Biochemist: The site on carnitine operon protein CaiE is mostly loops, where exposed backbone and charged side chains surround a few hydrophobic residues. How does a nanobody cover that surface without leaving polar groups stranded? Here are the sequences, each numbered consecutively, with no antibody numbering scheme.

Target: MFQIGHGAIIHGCVIGENVIIGMNSTILNDAIIGNDSIVGAGSVVTEGKKFPDRSLILGTPGKVIRELTDEKIRQNALVYVELAKQSQFSISK

Starting nanobody: QVQLVESGGGVVQAGGSLRLSCAASGSTSSIDGMAWYRQAPGNVRRLVAAITIRKGITNYEDSVRGRFTISRDNAENTVSLQMNSLKPEDTAIYYCNVSYRDPSTGRYVASWGQGTQVTVSS

This is the structural model for those sequences.
């Protein structure tokens, strides 16, 4: 499961489990994003780029800034739950 | 819309090999990527290997890199996972997955197979 921030644009790519795609980011064709990763807001993951698990990806073009910690990965899962609740309420109205 | 049928799982001794296959049928023209995930006992499902349809770009979970090879046959809409040098920690249910963008909603969606058990004994 992964979460897509507002304004994010996702093309024909593969996204692993527990990934956060930041607001206004772009993921282009043939990109592969490993499990437990974050694509930072406003980042551009260019065509054919592949990222290992636990990657913090930032920039235009997106690059691995560092490996994410177990605590941050757990926090990502909690963010998924909260964003899903907010989206449901917004859609219902 | 896309149905997936996995095969090739089983019980094998450590150091052995298995080849998983997954055939996709139905509305397959919009598939962007094909992948294998696995779920070990007590854990969440994780992406293990992926291949993109357009350019055939592959990626692997670090623990399987060099041991597992994902490949596809475009004519048959089939993805395979060759698993060599198997270890007990590779024991899991392996799931085939295809990814596509639903043109009617714009959402990134996935279809999943039922899973095939791989058990590696020491």
């Amino acid at each position: 499961m992964f979460q897509i921030g507002h304004g994010a644009i996702i093309h024909g790519c593969v996204i692993g489990e527990n990934v956060i795609i930041g607001m206004n980011s772009t993921i282009l064709n043939d990109a592969i994003i490993g499990n437990d990763s974050i694509v930072g807001a406003g980042s551009v993951v260019t065509e054919g780029k592949k990222f290992p698990d636990r990657s913090l990806i930032l920039g235009t073009p997106g690059k691995v800034i560092r490996e994410l910690t177990d605590e941050k990965i757990r926090q990502n899962a909690l963010v998924y739950v909260e964003l899903a609740k907010q989206s449901q309420f917004s859609i219902s109205k | 819309q896309v149905q997936l049928v996995e095969s090739g799982g089983g019980v094998v001794q450590a150091g052995g090999s298995l080849r998983l296959s997954c055939a996709a049928s139905g509305s397959t023209s919009s598939i962007d990527g094909m992948a294998w995930y696995r779920q070990a006992p007590g854990n969440v499902r994780r992406l293990v290997a992926a291949i993109t349809i357009r350019k055939g770009i592959t990626n692997y979970e670090d623990s399987v890199r060099g041991r597992f090879t994902i490949s596809r046959d475009n004519a048959e809409n089939t993805v395979s996972l060759q698993m060599n040098s198997l270890k007990p920690e590779d024991t899991a249910i392996y799931y085939c997955n295809v990814s596509y963008r639903d043109p009617s909603t714009g959402r990134y969606v996935a279809s999943w197979g039922q899973g095939t058990q791989v058990t590696v004994s020491s």

Structural biologist: Every structure and binding effect we discuss is computed, not measured in a laboratory. Each variant is made from the current lead and compared with it, beginning with the starting nanobody.

Biochemist: Would D32H, in CDR1, disrupt binding?

Structural biologist: No, it is predicted to enhance binding. The binder's Asp32 only rests against target Gly12. Histidine keeps that contact, packs on Cys13 and hydrogen-bonds to its backbone, so a ring with polar nitrogens seems to suit this loop. This becomes the current lead.

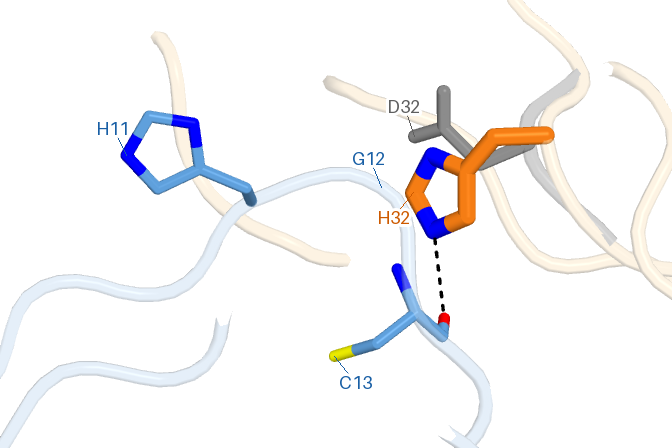
D32H beside target His11, Gly12 and Cys13, with the old side chain gray, the new one orange and the target's residues blue. Dashes in these pictures mark polar contacts in a single prediction; only those that persist from model to model count as bonds in the text.

Biochemist: Tell me whether N59P, in CDR2, leaves binding better or worse.

Structural biologist: Far worse, by prediction, with no reliable pose. Asn59 lies against target Ile32 and Lys50 and hydrogen-bonds to the backbone of Phe51. Proline has no hydrogen to donate and may also distort the binder's backbone.

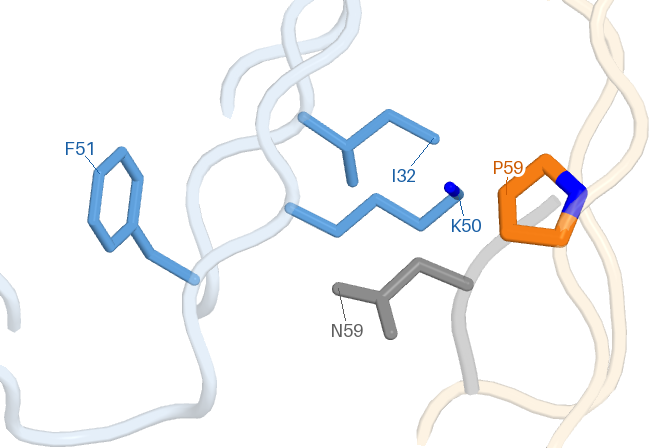
N59P with target Ile32, Lys50 and Phe51.

Biochemist: Does A50S+R54I improve complementarity?

Structural biologist: No, modelled binding worsens sharply, and the complex becomes uncertain. In CDR2, Ala50 sits on target Val14 and Ile32, while Arg54 forms salt bridges with Asp30 and Glu47. A hydroxyl on a hydrophobic patch or the loss of a charge facing acids could each be responsible.

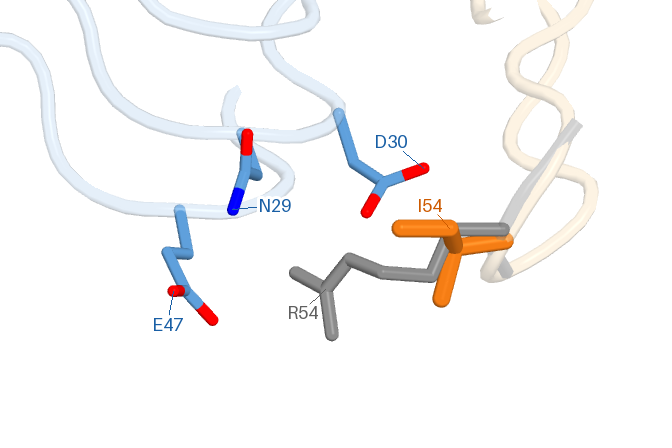
R54I, overlaid on the earlier pose, with target Asn29, Asp30 and Glu47.

Biochemist: Rank H32L against the current lead.

Structural biologist: The lead is predicted to bind far more strongly, and the variant finds no convincing placement. Leucine offers bulk but cannot make histidine's hydrogen bond to target Cys13, which suggests that hydrophobic packing is not enough here.

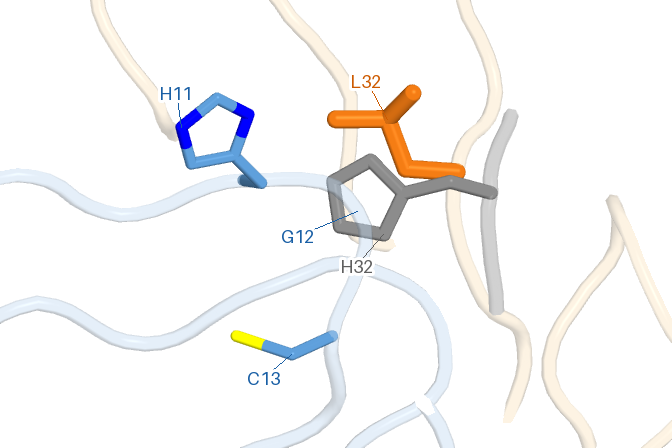
H32L with target His11, Gly12 and Cys13.

Biochemist: Could N59W cost the binder some grip?

Structural biologist: No, the predicted grip tightens. Like asparagine, tryptophan has a side-chain NH, and the hydrogen bond to the backbone of target Phe51 survives. The ring still covers Ile32 and now reaches Gly34 and Asp53, while the binder's Ile57 picks up the Lys50 contact. More surface with the same bond probably explains the gain. The current lead now carries D32H+N59W.

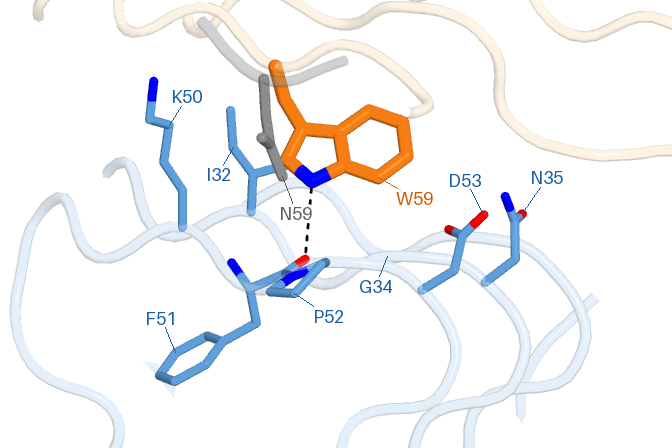
N59W among target Ile32, Gly34, Lys50, Phe51 and Asp53.

Biochemist: Would A110Y, in CDR3, disrupt binding?

Structural biologist: No, modelled binding looks undisturbed. Ala110 only grazes target Lys93, whereas tyrosine packs on Phe2 and Lys93 and hydrogen-bonds to the backbone of Ile15. The binder's Arg45 loses its salt bridge to target Glu17, which may offset those additions. The lead stays.

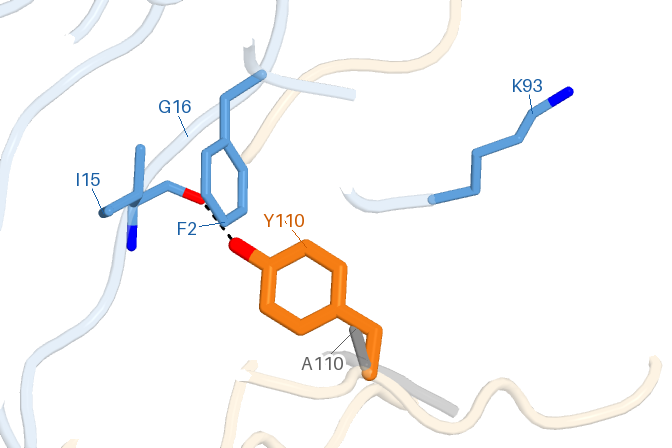
A110Y with target Phe2, Ile15 and Lys93.

Biochemist: Is binding better or worse with T58M+Y108R?

Structural biologist: Neither; the predictions look about equal, so the pair is not kept. Binder position 58 bonds to target Lys50 through its own backbone, which methionine preserves. In CDR3, Tyr108 covers target Phe2, Ile10, Cys13 and Ile15, bonding to the backbone of the latter two. Arginine packs only on Ile10 but bonds to the backbone of His11 and Cys13, perhaps making up for the lost ring.

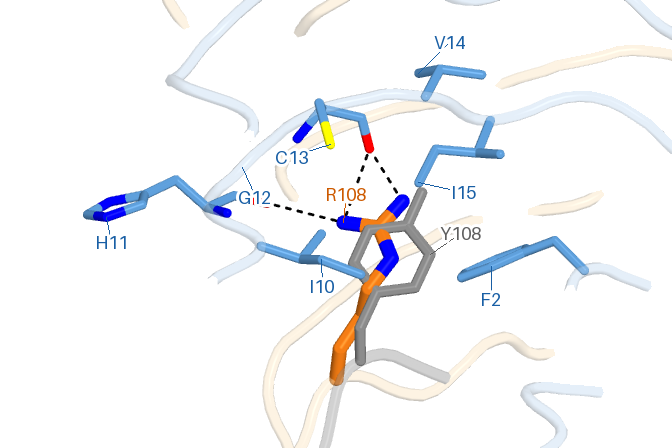
Y108R with target Phe2, Ile10, His11, Cys13 and Ile15.

Biochemist: Does T58S make for a better fit?

Structural biologist: No, predicted binding worsens. The backbone bond to target Lys50 remains, but the neighbouring Ile57 leaves target Ile32 and touches Gly48. Serine, smaller than threonine or methionine, may support this stretch less well, though the contacts do not settle it.

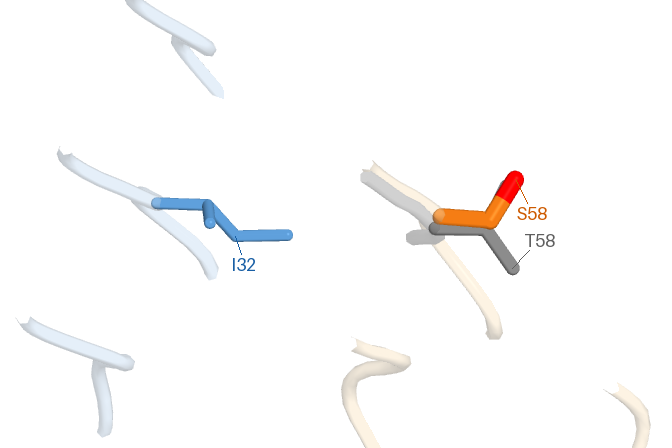
T58S with target Ile32.

Biochemist: Which binds more strongly, I57V or the current lead?

Structural biologist: Neither; they look equivalent in the model. Valine touches target Asp30, Ile32 and Lys50 just as isoleucine does, so the extra carbon appears dispensable. The lead keeps Ile57.

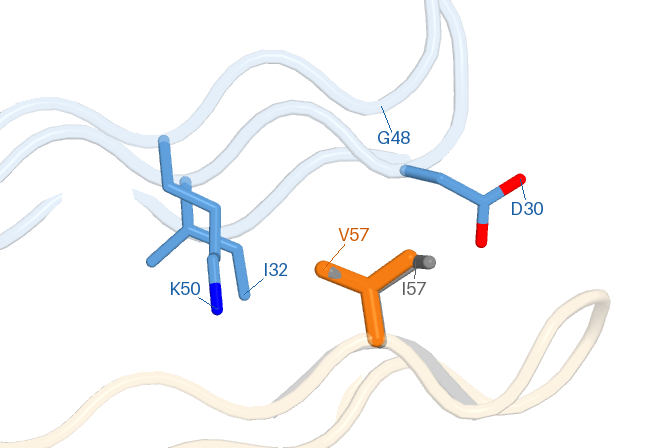
I57V with target Asp30, Ile32 and Lys50.

Biochemist: Could G33Y+S99D cost any grip?

Structural biologist: Yes, the predicted grip loosens greatly. Gly33 in CDR1 and Ser99 in CDR3 just brush target Val14 and Cys13, respectively. Tyr33 packs on both, but the binder's His32 loses its hold on Cys13, and Asp99 finds no lasting partner. Crowding or an unpaired charge could be the cause, and this pair cannot separate them.

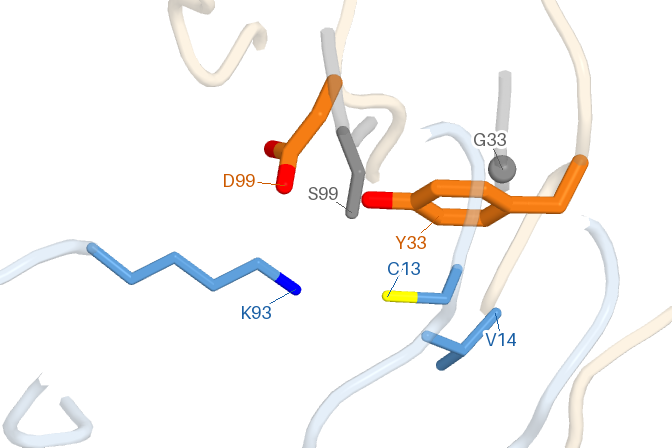
G33Y+S99D with target Cys13, Val14 and Lys93.

Biochemist: Would R107A disrupt binding?

Structural biologist: No, binding is expected to stay about the same. Arg107, in CDR3, only skims target Ser90 and Ile91, and alanine makes no persistent contact, so there seems little to lose. The lead is unchanged.

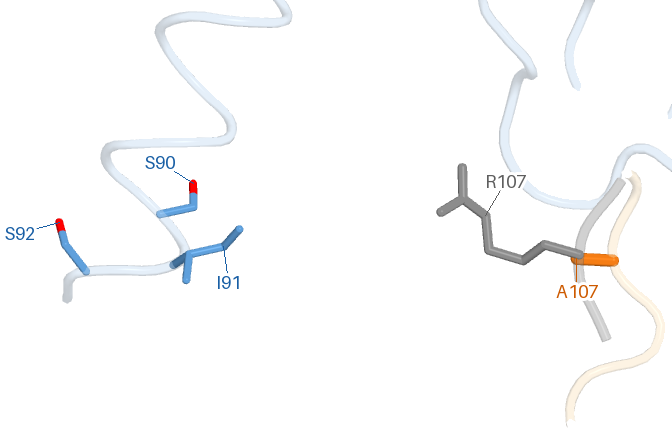
R107A near target Ser90, Ile91 and Ser92.

Biochemist: Tell me whether I57Y+W59E binds better or worse.

Structural biologist: Much worse in the prediction, which yields no trustworthy complex. Glutamate removes the ring and its hydrogen-bond donor to target Phe51, and brings negative charge toward Asp53. Tyrosine may also be too large for Ile57's place among target Asp30, Ile32 and Lys50. Neither mutation can take the blame alone.

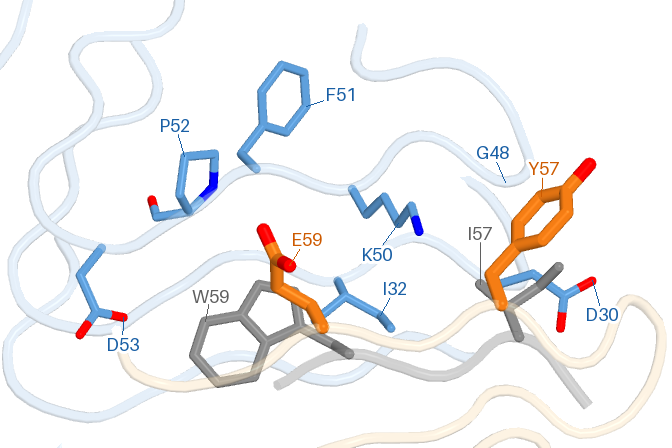
I57Y+W59E with target Asp30, Ile32, Lys50, Phe51 and Asp53.

Biochemist: Does R101L improve complementarity?

Structural biologist: No, computed binding is essentially unchanged. This CDR3 position trades arginine's hydrogen bond to the backbone of target Ile10 for leucine packing on His11. The exchange seems even, and the lead keeps Arg101.

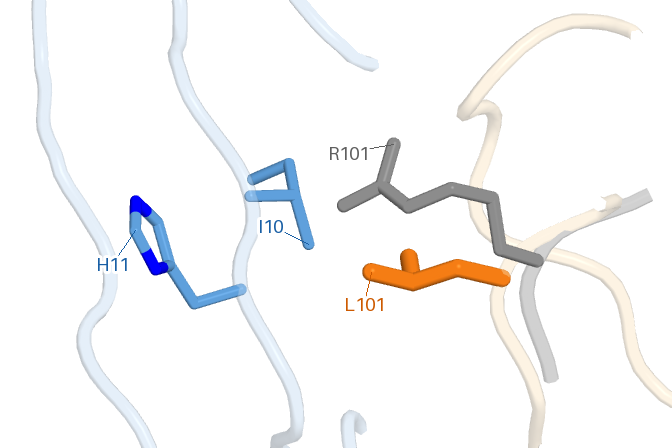
R101L with target Ile10 and His11.

Biochemist: Rank T52I+A110Y against the current lead.

Structural biologist: The variant appears stronger in the prediction. In CDR2, Ile52 gives up threonine's hydrogen bond to target Asp30 but still packs on Asp30 and Ile32. Tyr110 extends where alanine hardly reaches, packing on target Phe2 and Cys13 and bonding to the Cys13 backbone. The binder's His32 shifts from Cys13 to touch Asn29 and hydrogen-bond to Asp30, so both target residues still have polar partners.

A110Y alone makes no clear difference, which points to Ile52 or to the combination, but no variant isolates T52I. Both mutations join the current lead.

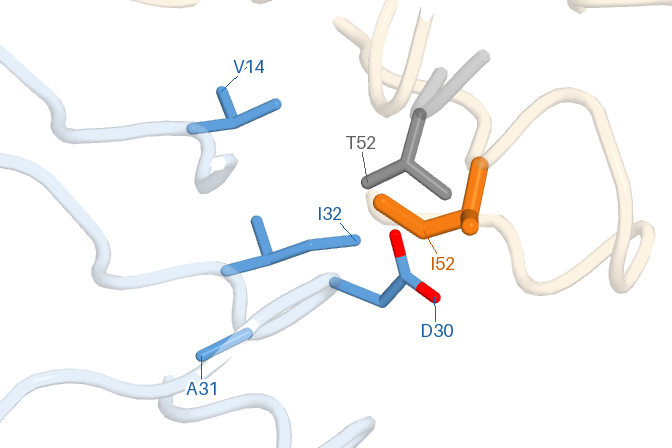
T52I with target Val14, Asp30 and Ile32.

Biochemist: Could A35R+Y110K cost some grip?

Structural biologist: Yes, a great deal in the model. Ala35, next to CDR1's tip, scarcely meets target Val14, while arginine packs there and bonds to the backbone of Cys13. Lys110 abandons tyrosine's contacts with target Phe2 and Cys13 for a hydrogen bond to Ser92. Losing the ring and fitting a long charged chain beside Val14 are both plausible costs.

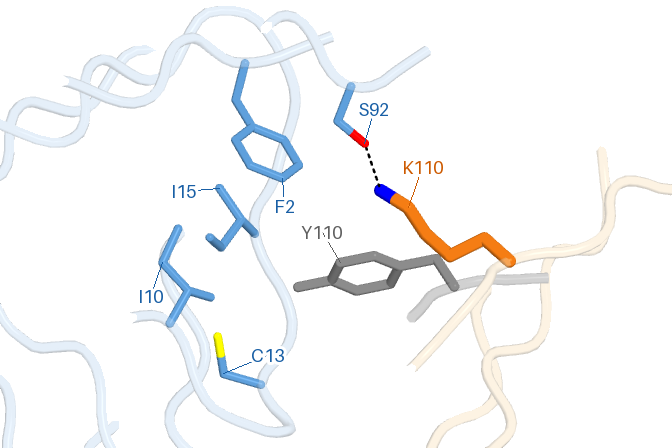
Y110K with target Phe2, Cys13 and Ser92.

Biochemist: Would W59L disrupt binding?

Structural biologist: Yes, predicted binding is severely disrupted, with no dependable pose. In this lead Trp59 spans target Ile32, Gly34, Lys50 and Asp53. Leucine is smaller and has no side-chain donor for the Phe51 backbone.

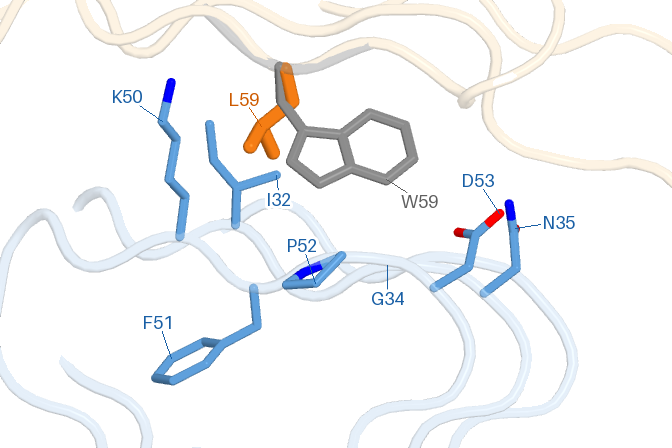
W59L, overlaid on the earlier pose, with target Ile32, Gly34, Lys50, Phe51 and Asp53.

Biochemist: Is W59I better or worse than the current lead?

Structural biologist: Far worse, by prediction, and again the placement is uncertain. Different branching does not replace tryptophan's reach or its bond to target Phe51. Since the small asparagine supports a complex in earlier designs, the missing donor is a likelier explanation than size alone.

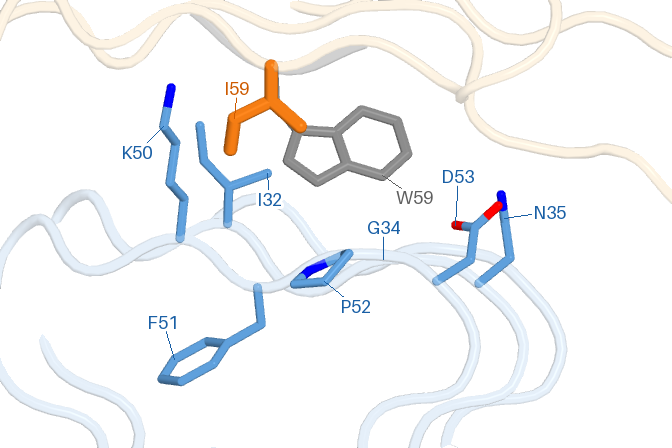
W59I, overlaid on the earlier pose, with target Ile32, Gly34, Lys50, Phe51 and Asp53.

Biochemist: Does H32D improve complementarity in this lead?

Structural biologist: No, modelled binding worsens greatly. Restoring aspartate keeps only the contact with target Gly12, losing the packing on Asn29 and the hydrogen bond to Asp30. The binder's Tyr110 also loses its packing on Cys13. A carboxylate probably makes a poor neighbour for the target's acidic Asp30.

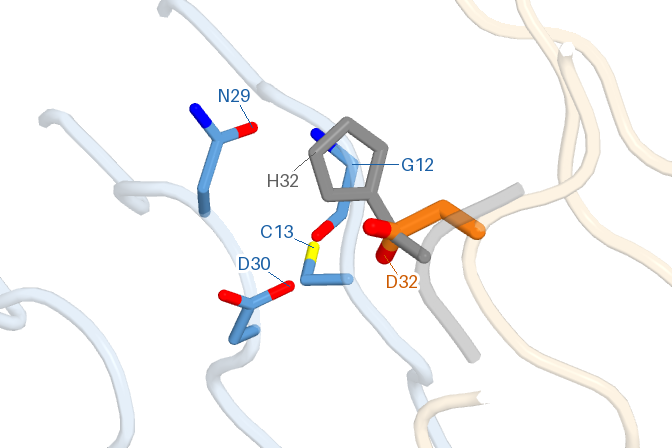
H32D with target Gly12, Cys13, Asn29 and Asp30.

Biochemist: Which design comes out best overall?

Structural biologist: The one carrying D32H+T52I+N59W+A110Y. It is predicted to bind far better than the starting nanobody, with a confidently modelled interface.

Final nanobody: QVQLVESGGGVVQAGGSLRLSCAASGSTSSIHGMAWYRQAPGNVRRLVAAIIIRKGITWYEDSVRGRFTISRDNAENTVSLQMNSLKPEDTAIYYCNVSYRDPSTGRYVYSWGQGTQVTVSS

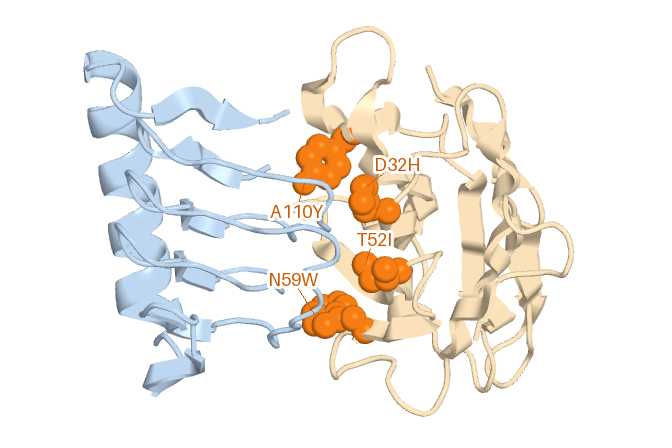
The final complex, with the target pale blue, the binder pale orange and the side chains that differ from the start as orange spheres.

Biochemist: So what does this target want from a binder?

Structural biologist: The predictions favor side chains that pack and donate a hydrogen bond at once. The clearest are tryptophan at binder position 59, covering target Ile32 and bonding to the Phe51 backbone, and histidine at 32, which serves Cys13 or Asp30 depending on its neighbours. They also favor Ile52 on target Asp30 and Ile32 together with Tyr110 on Phe2 and Cys13.

Around these, the modelled interface rests on Ala50 against target Val14 and Ile32, isoleucine or valine at 57, and the backbone of Thr58. The binder's Arg45, Arg46 and Lys55 supply positive charge to target Glu17, Asp36, Asp30 and Glu47, although no variant probes them. Binder positions 101, 107 and 108 look more forgiving.

The predictions argue against proline, leucine or isoleucine at 59, leucine or aspartate at 32, and serine at 58. Bulk at 33 or 35 and new acids at 59 or 99 also deserve caution, though that evidence comes only from paired mutations.